# Side-chain replacements in a minibinder against a Treponema DUF7683 protein

How does a binder cover exposed aromatic rings while also satisfying the charged groups between them? That is the problem at this site on a DUF7683 domain-containing protein from Treponema, whose strands and loops mix tyrosines and phenylalanines with acidic and basic residues.

Target sequence: MTRCIRYFDKISEEYVGMYELPTTISLNDLIEFLGARVPEYDPMLYYCYEIYITDRPFYERILNINLDFDKYDYFLECDA

Starting binder, 91 residues: SNLEPGETPAEGIARFKKTIPYILFYMASSADDEGKAKFKEGIALLKSDDLKKEDVDFVIAVFLKYASAHGFPEANAPVLVHFLEALKSLV

Structure prediction before any mutation:
């Protein structure tokens, strides 16, 4: 099982790439961050969760990169 | 029925119509020509302004037919189908 952030070109909508989440970030860390966005039937976060501009501080910090929301759409995803 | 906090039904529809096509784009990137064509057909339906319940059923059928053959994790499949059913209930 791998958790990652996949990103897509906003214009072409093509898949561009992904960043693996650090091994220090647990499922519980993600559930705590997402809070009420987590539906009761997806307790393992198997669905994809769009990363909004308001989420930027959390994801930029854990990935130690800058996200470019002008160019890309980003999604928290899981390959179980 | 699976709206985020404070989300209206219209906002939920928009979110599903955005997120689900990206999953299909990802699957299409590794699919053979037949699968690519089917995923792209599903994406076009999802982007349509007049999306109907039978269009969502088509997307579910395409997803289920091609998911395992194109590397979509078996454990994730029921959750995506659940969200497709949620979209279907809203259109």
């Amino acid at each position: 099982m791998t958790r990652c952030i996949r990103y897509f070109d906003k214009i072409s909508e093509e898949y561009v790439g992904m960043y693996e989440l650090p091994t220090t970030i647990s499922l519980n860390d993600l559930i705590e961050f997402l809070g009420a966005r987590v539906p009761e039937y997806d307790p393992m976060l198997y669905y994809c969760y769009e990363i909004y501009i308001t989420d930027r501080p959390f994801y930029e910090r854990i990935l130690n990169i800058n996200l470019d929301f002008d160019k890309y759409d980003y999604f928290l995803e899981c390959d179980a | 029925s699976n709206l985020e906090p404070g989300e209206t039904p219209a906002e939920g529809i928009a979110r599903f119509k955005k997120t689900i096509p990206y999953i299909l784009f990802y699957m299409a990137s590794s699919a053979d020509d037949e699968g690519k064509a089917k995923f792209k057909e599903g994406i076009a339906l999802l982007k349509s302004d007049d999306l109907k319940k039978e269009d969502v059923d088509f997307v579910i059928a395409v997803f289920l037919k091609y998911a395992s053959a194109h590397g979509f994790p078996e454990a994730n499949a029921p959750v995506l189908v659940h969200f497709l059913e949620a979209l279907k209930s809203l259109v």

All structures and binding outcomes here are computed, and none has been tested by experiment. The binder meets the target mainly through helices 1 and 4. Each variant makes replacements in the incumbent, the best binder so far.

## P21K

Problem: Binder P21, in helix 1, has no steady target contact. Is P21K a gain-of-affinity replacement?

Solution: Yes, predicted affinity improves greatly, and this variant becomes the incumbent. K21 packs against target E13 and forms a salt bridge with it. The charge pair probably helps, and removing proline may also steady the helix.

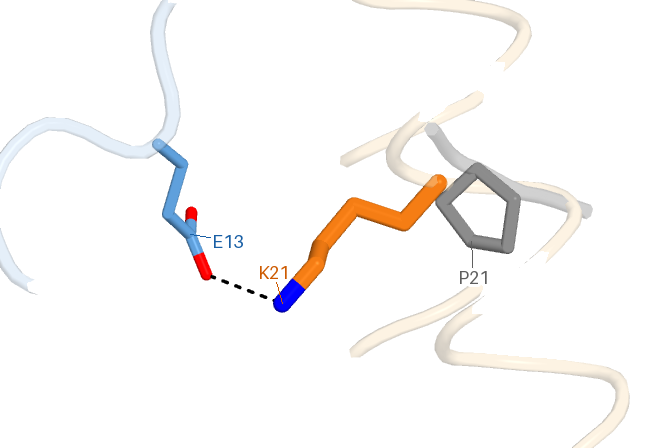
P21K beside target E13, with the old side chain gray, the new one orange and target residues blue. Each close-up shows one of several predicted models, with close polar atoms joined by dashes; the text counts only contacts that most of the models share.

## N76H

Problem: Binder N76, in helix 4, only grazes target C78, D79 and A80. State how N76H alters the interaction.

Solution: The modelled interaction is essentially unaltered, so the incumbent stays. H76 rests against target Y46 and C78, but this packing brings no evident benefit.

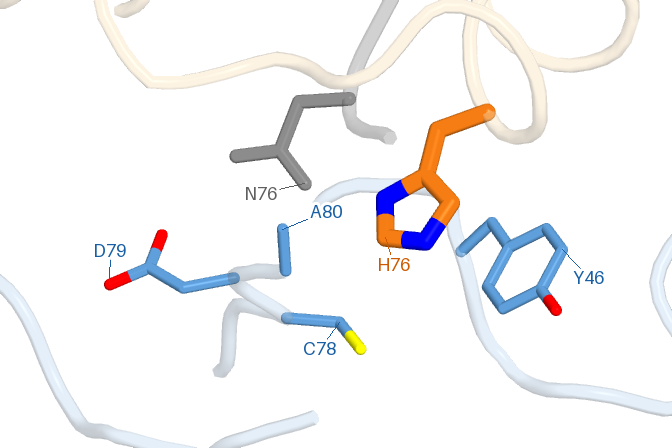
N76H near target Y46, C78, D79 and A80, with the old binder laid onto the new pose.

## K18T

Problem: Binder K18, in helix 1, forms salt bridges with target E50 and D73. Predict the direction in which K18T shifts affinity.

Solution: Neither direction; predicted affinity is about the same, and K18 stays. T18 merely brushes target F75. The lost bridges may be worth little because water competes for their charges.

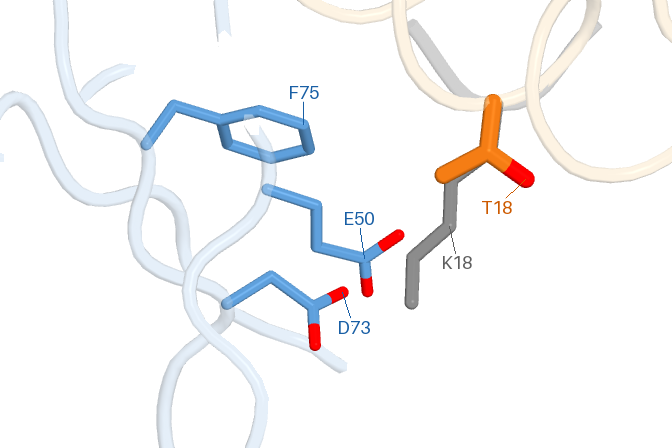
K18T with target E50, D73 and F75.

## Y22I

Problem: Binder Y22, in helix 1, lies against target F8, E13, D73 and F75 and hydrogen-bonds to D73. How does Y22I alter recognition?

Solution: Predicted recognition worsens greatly, and the variant is dropped. No reliable pose emerges, so its contacts are unknown. A short, branched side chain probably cannot replace the ring and its hydroxyl.

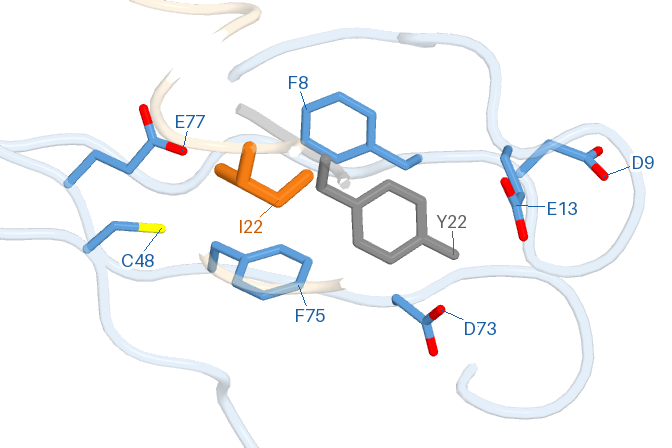
Y22I among target residues including F8, E13, D73 and F75.

## I20H/F83E

Problem: Binder I20, in helix 1, lacks steady target contact, while F83, in helix 4, touches target Y47 and C48. How would you describe the impact of I20H/F83E on binding?

Solution: Positive, by prediction, and both replacements join K21 in the incumbent. H20 hydrogen-bonds to target Y47, while E83 hydrogen-bonds to target Y41 and contacts both tyrosines. Binder loops also gain contacts with target M1, Y41 and A80. Polar partners plausibly suit these tyrosines, though neither replacement can take sole credit.

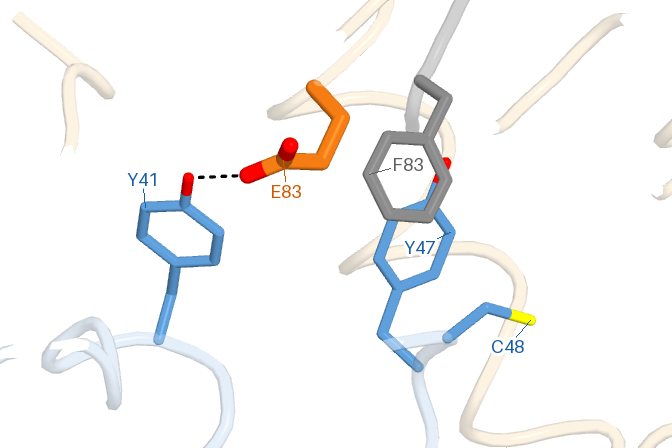
F83E with target Y41, Y47 and C48.

## Y26W/A75E

Problem: Binder Y26, in helix 1, contacts target R6, F8 and Y15, hydrogen-bonding to R6. Binder A75, in helix 4, touches target Y46. Excuse the basic question, but what does Y26W/A75E do to affinity?

Solution: It leaves predicted affinity about level, and the incumbent stands. Both new residues keep their packing partners, but the hydrogen bond to R6 disappears. The larger ring or the glutamate may compensate.

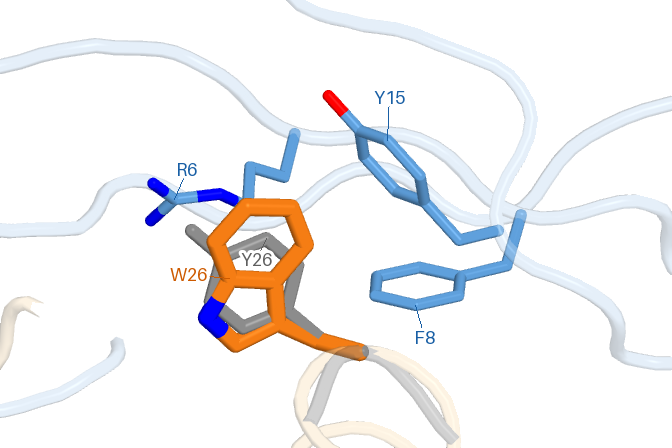
Y26W with target R6, F8 and Y15.

## K21Y

Problem: Binder K21 forms a salt bridge with target E13. Is K21Y a gain-of-affinity replacement?

Solution: No, it reduces predicted affinity, so K21 stays. Y21 still touches E13 and hydrogen-bonds to it, suggesting that this carboxylate prefers a positive partner to a neutral donor.

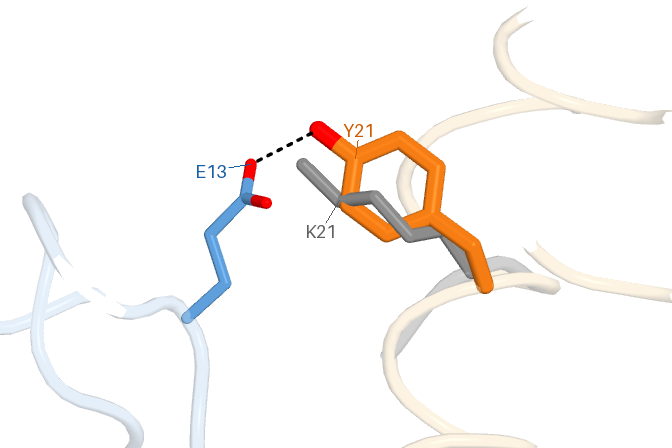
K21Y beside target E13.

## Y22L/Y26A

Problem: Binder Y22 and Y26 both touch target F8 and hydrogen-bond to target D73 and R6, respectively. State how Y22L/Y26A alters the interaction.

Solution: The modelled interaction is greatly diminished, and both tyrosines stay. L22 and A26 still reach F8, but lose D73 and R6. Reduced aromatic surface and missing hydrogen bonds are likely causes, with each replacement's share unknown.

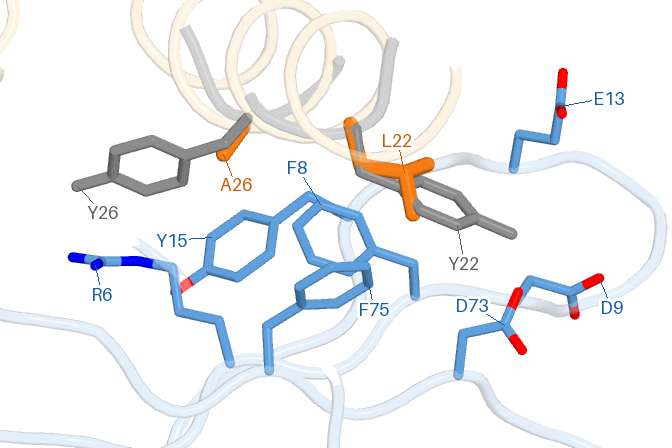
Y22L/Y26A among target residues including R6, F8, Y15, D73 and F75.

## H20I/Y26R

Problem: Binder H20 hydrogen-bonds to target Y47, and binder Y26 to target R6. Which way does H20I/Y26R shift affinity?

Solution: Neither way appreciably, by prediction, and the incumbent remains. I20 scarcely reaches Y47. R26 keeps the tyrosine's packing partners but puts positive charge beside R6. New contacts, from binder T19 to target C48 and binder A75 to target A80, may offset the losses.

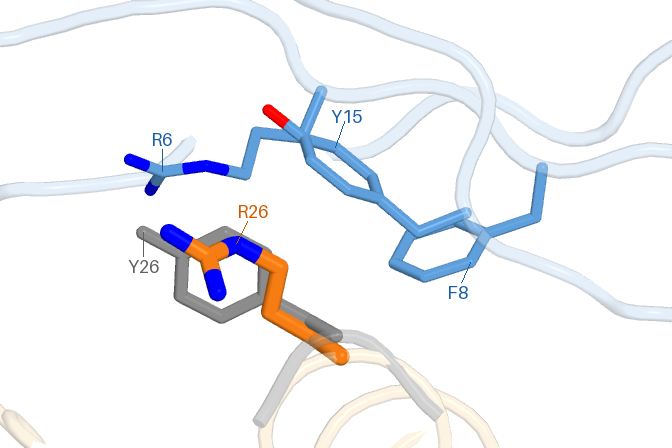
Y26R with target R6, F8 and Y15.

## Y22F/F25A

Problem: Binder Y22 hydrogen-bonds to target D73, and its helix 1 neighbour F25 covers target F8, E13 and E14. How does Y22F/F25A alter recognition?

Solution: Modelled recognition worsens, and the pair is dropped. F22 keeps the ring's packing without the hydrogen bond, while A25 touches only F8. Either loss could contribute.

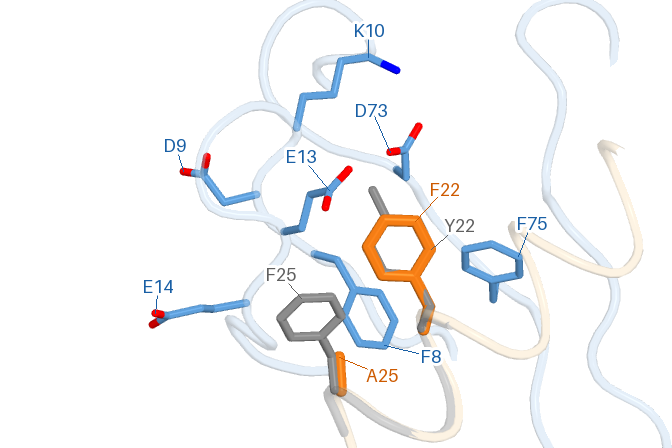
Y22F/F25A among target residues including F8, E13, E14, D73 and F75.

## Y22V/Y26I

Problem: Together, binder Y22 and Y26 cover target R6, F8, E13, Y15, D73 and F75. How would you describe the impact of Y22V/Y26I on binding?

Solution: Strongly negative, by prediction, so the incumbent holds. V22 contacts target F8, C48 and F75, I26 contacts only R6, and neither retains its hydrogen bond. These branched residues probably lack the necessary reach, and valine is also a poor helix former.

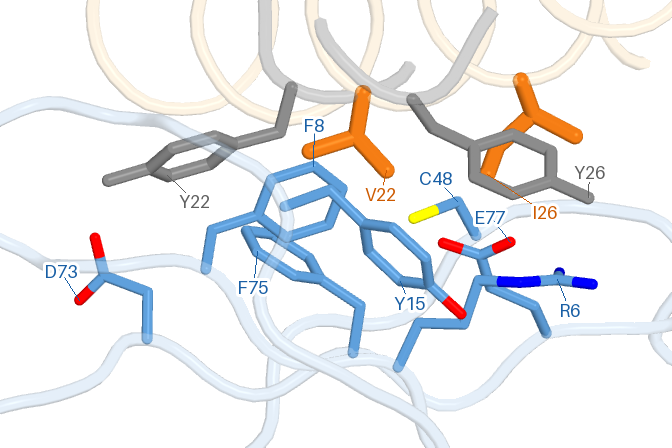
Y22V/Y26I among target residues including R6, F8, C48, D73 and F75.

## K18R/F25G

Problem: Binder K18 pairs with target E50 and D73, while binder F25 rests on target F8, E13 and E14. What does K18R/F25G do to affinity?

Solution: It reduces predicted affinity and is not kept. R18 preserves the salt bridges but approaches the like-charged target K10, and G25 only skims target Y15. Repulsion, lost packing and a helix loosened by glycine are all possible causes.

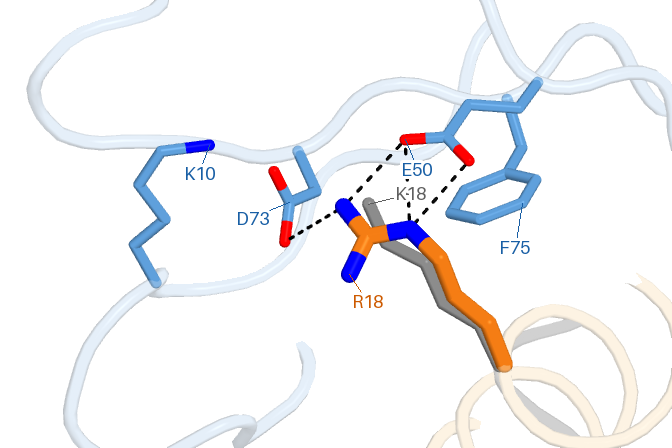
K18R with target K10, E50, D73 and F75.

## Y22F

Problem: Binder Y22 sits against target F8, E13 and F75 and hydrogen-bonds to target D73. Is Y22F alone a gain-of-affinity replacement?

Solution: No, computed affinity falls, and Y22 stays. F22 keeps the same packing partners but loses the hydrogen bond, and some binder loop contacts also lapse. Since only the hydroxyl is removed, its bond to D73 probably matters.

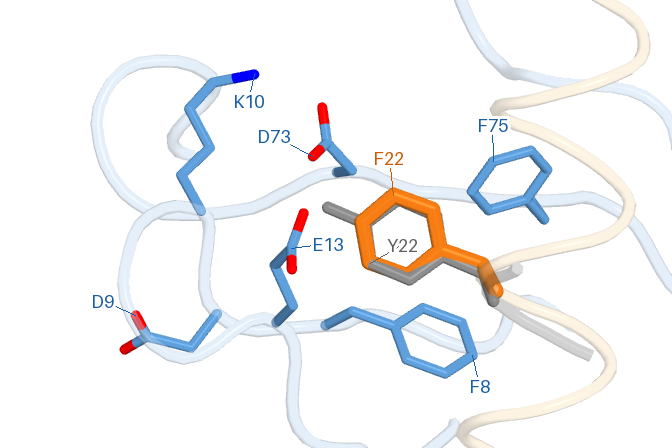
Y22F among target residues including F8, E13, D73 and F75.

## Y26W/V79M

Problem: Binder Y26 hydrogen-bonds to target R6, and binder V79, in helix 4, contacts target Y41, D42 and Y47. State how Y26W/V79M alters the interaction.

Solution: The predicted interaction is diminished, and the incumbent stays. M79 adds contact with target Y46, but W26 lacks the bond to R6, and binder H20 loses its bond to Y47. Because Y26W is tolerated alongside A75E, suspicion falls on methionine, although no variant isolates it.

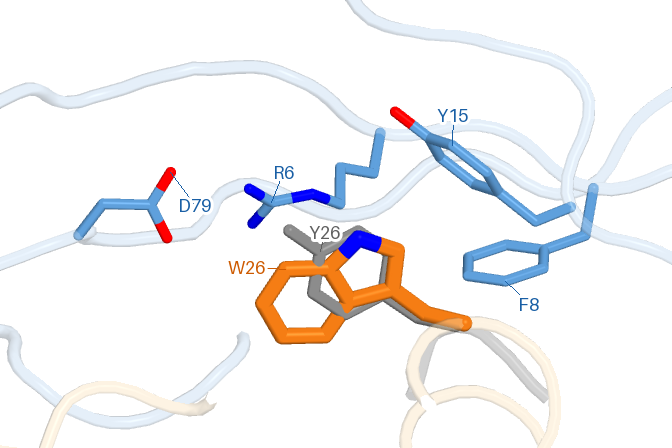
Y26W with target R6, F8, Y15 and D79.

## Y26R

Problem: Binder Y26 lies against target R6, F8 and Y15. Predict the direction in which Y26R alone shifts affinity.

Solution: Downward; predicted affinity drops, so Y26 stays. R26 gains a salt bridge with target E77 but trades the hydrogen bond to R6 for likely repulsion. Any such penalty depends on context, since H20I/Y26R holds level, a difference the contacts do not clearly explain.

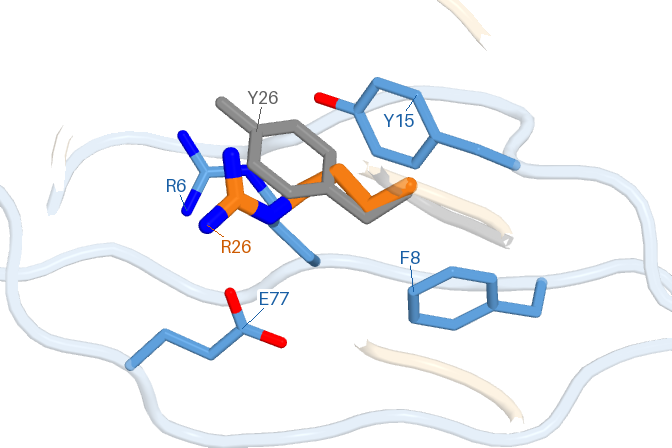
Y26R with target R6, F8, Y15 and E77.

## N2M/N76I

Problem: Binder loop residue N2 hydrogen-bonds to target Y41, and binder N76 to the backbone of target Y46. How does N2M/N76I alter recognition?

Solution: Predicted recognition is about unchanged, and neither replacement is kept. M2 hardly meets Y41, while I76 nestles against target M1, Y46, C78 and A80. Added packing may balance the lost hydrogen bonds.

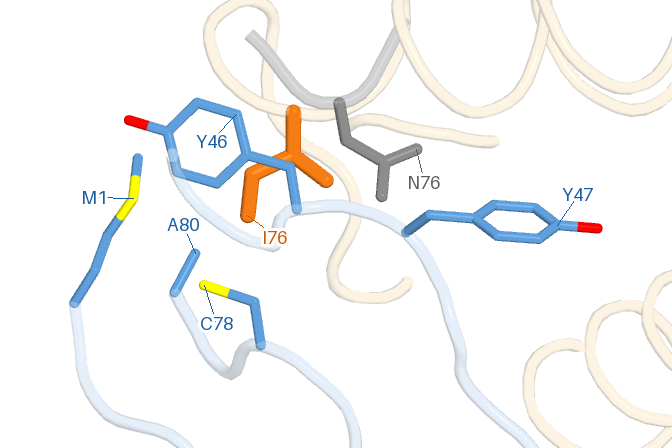
N76I with target M1, Y46, Y47, C78 and A80.

## E83M

Problem: Binder E83 touches target Y41 and Y47 and hydrogen-bonds to Y41. How would you describe the impact of E83M on binding?

Solution: Strongly negative in the prediction, so E83 stays. M83 touches both tyrosines, but the hydrogen bond vanishes, the pose shifts and binder N2 lets go of Y41. The carboxylate probably helps position the binder in a way that nonpolar contact cannot.

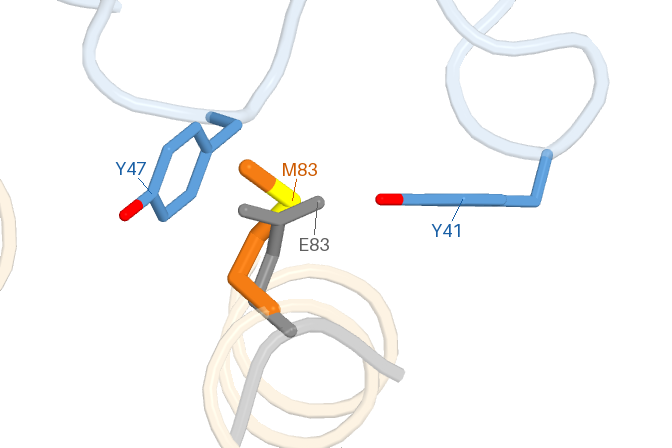
E83M with target Y41 and Y47.

## I23L/F25W

Problem: In binder helix 1, I23 contacts target Y47 and C48, and F25 contacts target F8, E13 and E14. Put simply, what does I23L/F25W do to affinity?

Solution: It leaves computed affinity about the same, and the incumbent stands. L23 and W25 keep the same partners, suggesting that similar hydrophobic side chains can do these jobs.

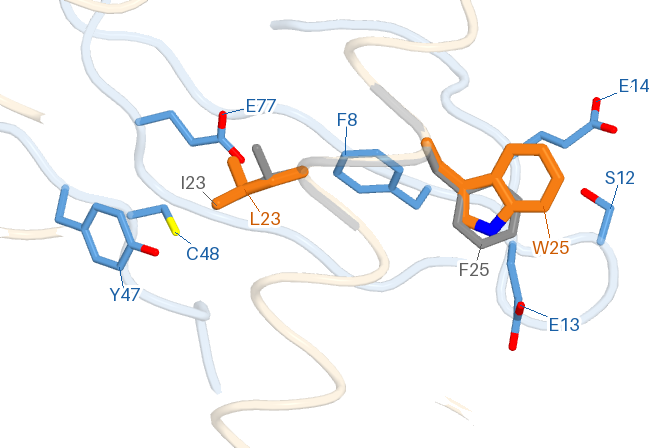
I23L/F25W among target residues including F8, E13, E14, Y47 and C48.

## What the target wants from a binder

The best design overall is P21K/I20H/F83E, which has a confidently modelled interface and is predicted to bind far better than the start.

Final sequence: SNLEPGETPAEGIARFKKTHKYILFYMASSADDEGKAKFKEGIALLKSDDLKKEDVDFVIAVFLKYASAHGFPEANAPVLVHELEALKSLV

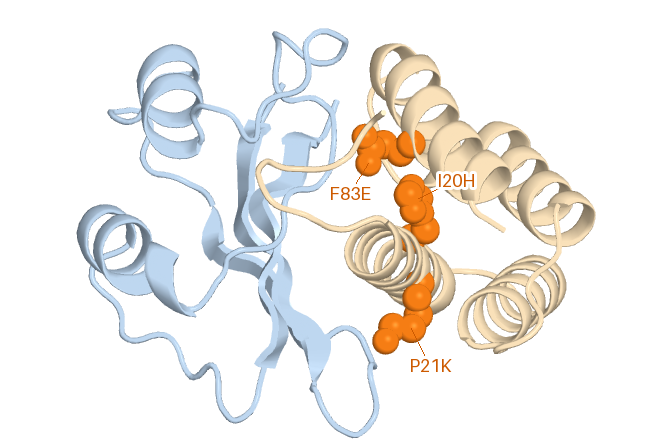
The final complex, with the target pale blue, the binder pale orange and side chains that differ from the start as orange spheres.

On binder helix 1, the predictions favor aromatic residues around target F8, supported by polar contacts. Position 22 needs tyrosine, apparently for both its ring and its bond to target D73. Tyrosine is the safest choice at 26, a large aromatic suits 25, and lysine at 21 complements target E13.

Against target Y41 and Y47, the predictions favor glutamate at binder position 83. Histidine at 20 accompanies it, but its own contribution is uncertain. Binder positions 2, 18, 23, 75 and 76 tolerate some change, mostly tested in pairs.

The predictions argue against aliphatic residues or phenylalanine at binder position 22, tyrosine at 21, methionine at 83 and arginine alone at 26. On weaker evidence from paired replacements, they also discourage shrinking 25 or placing methionine at 79.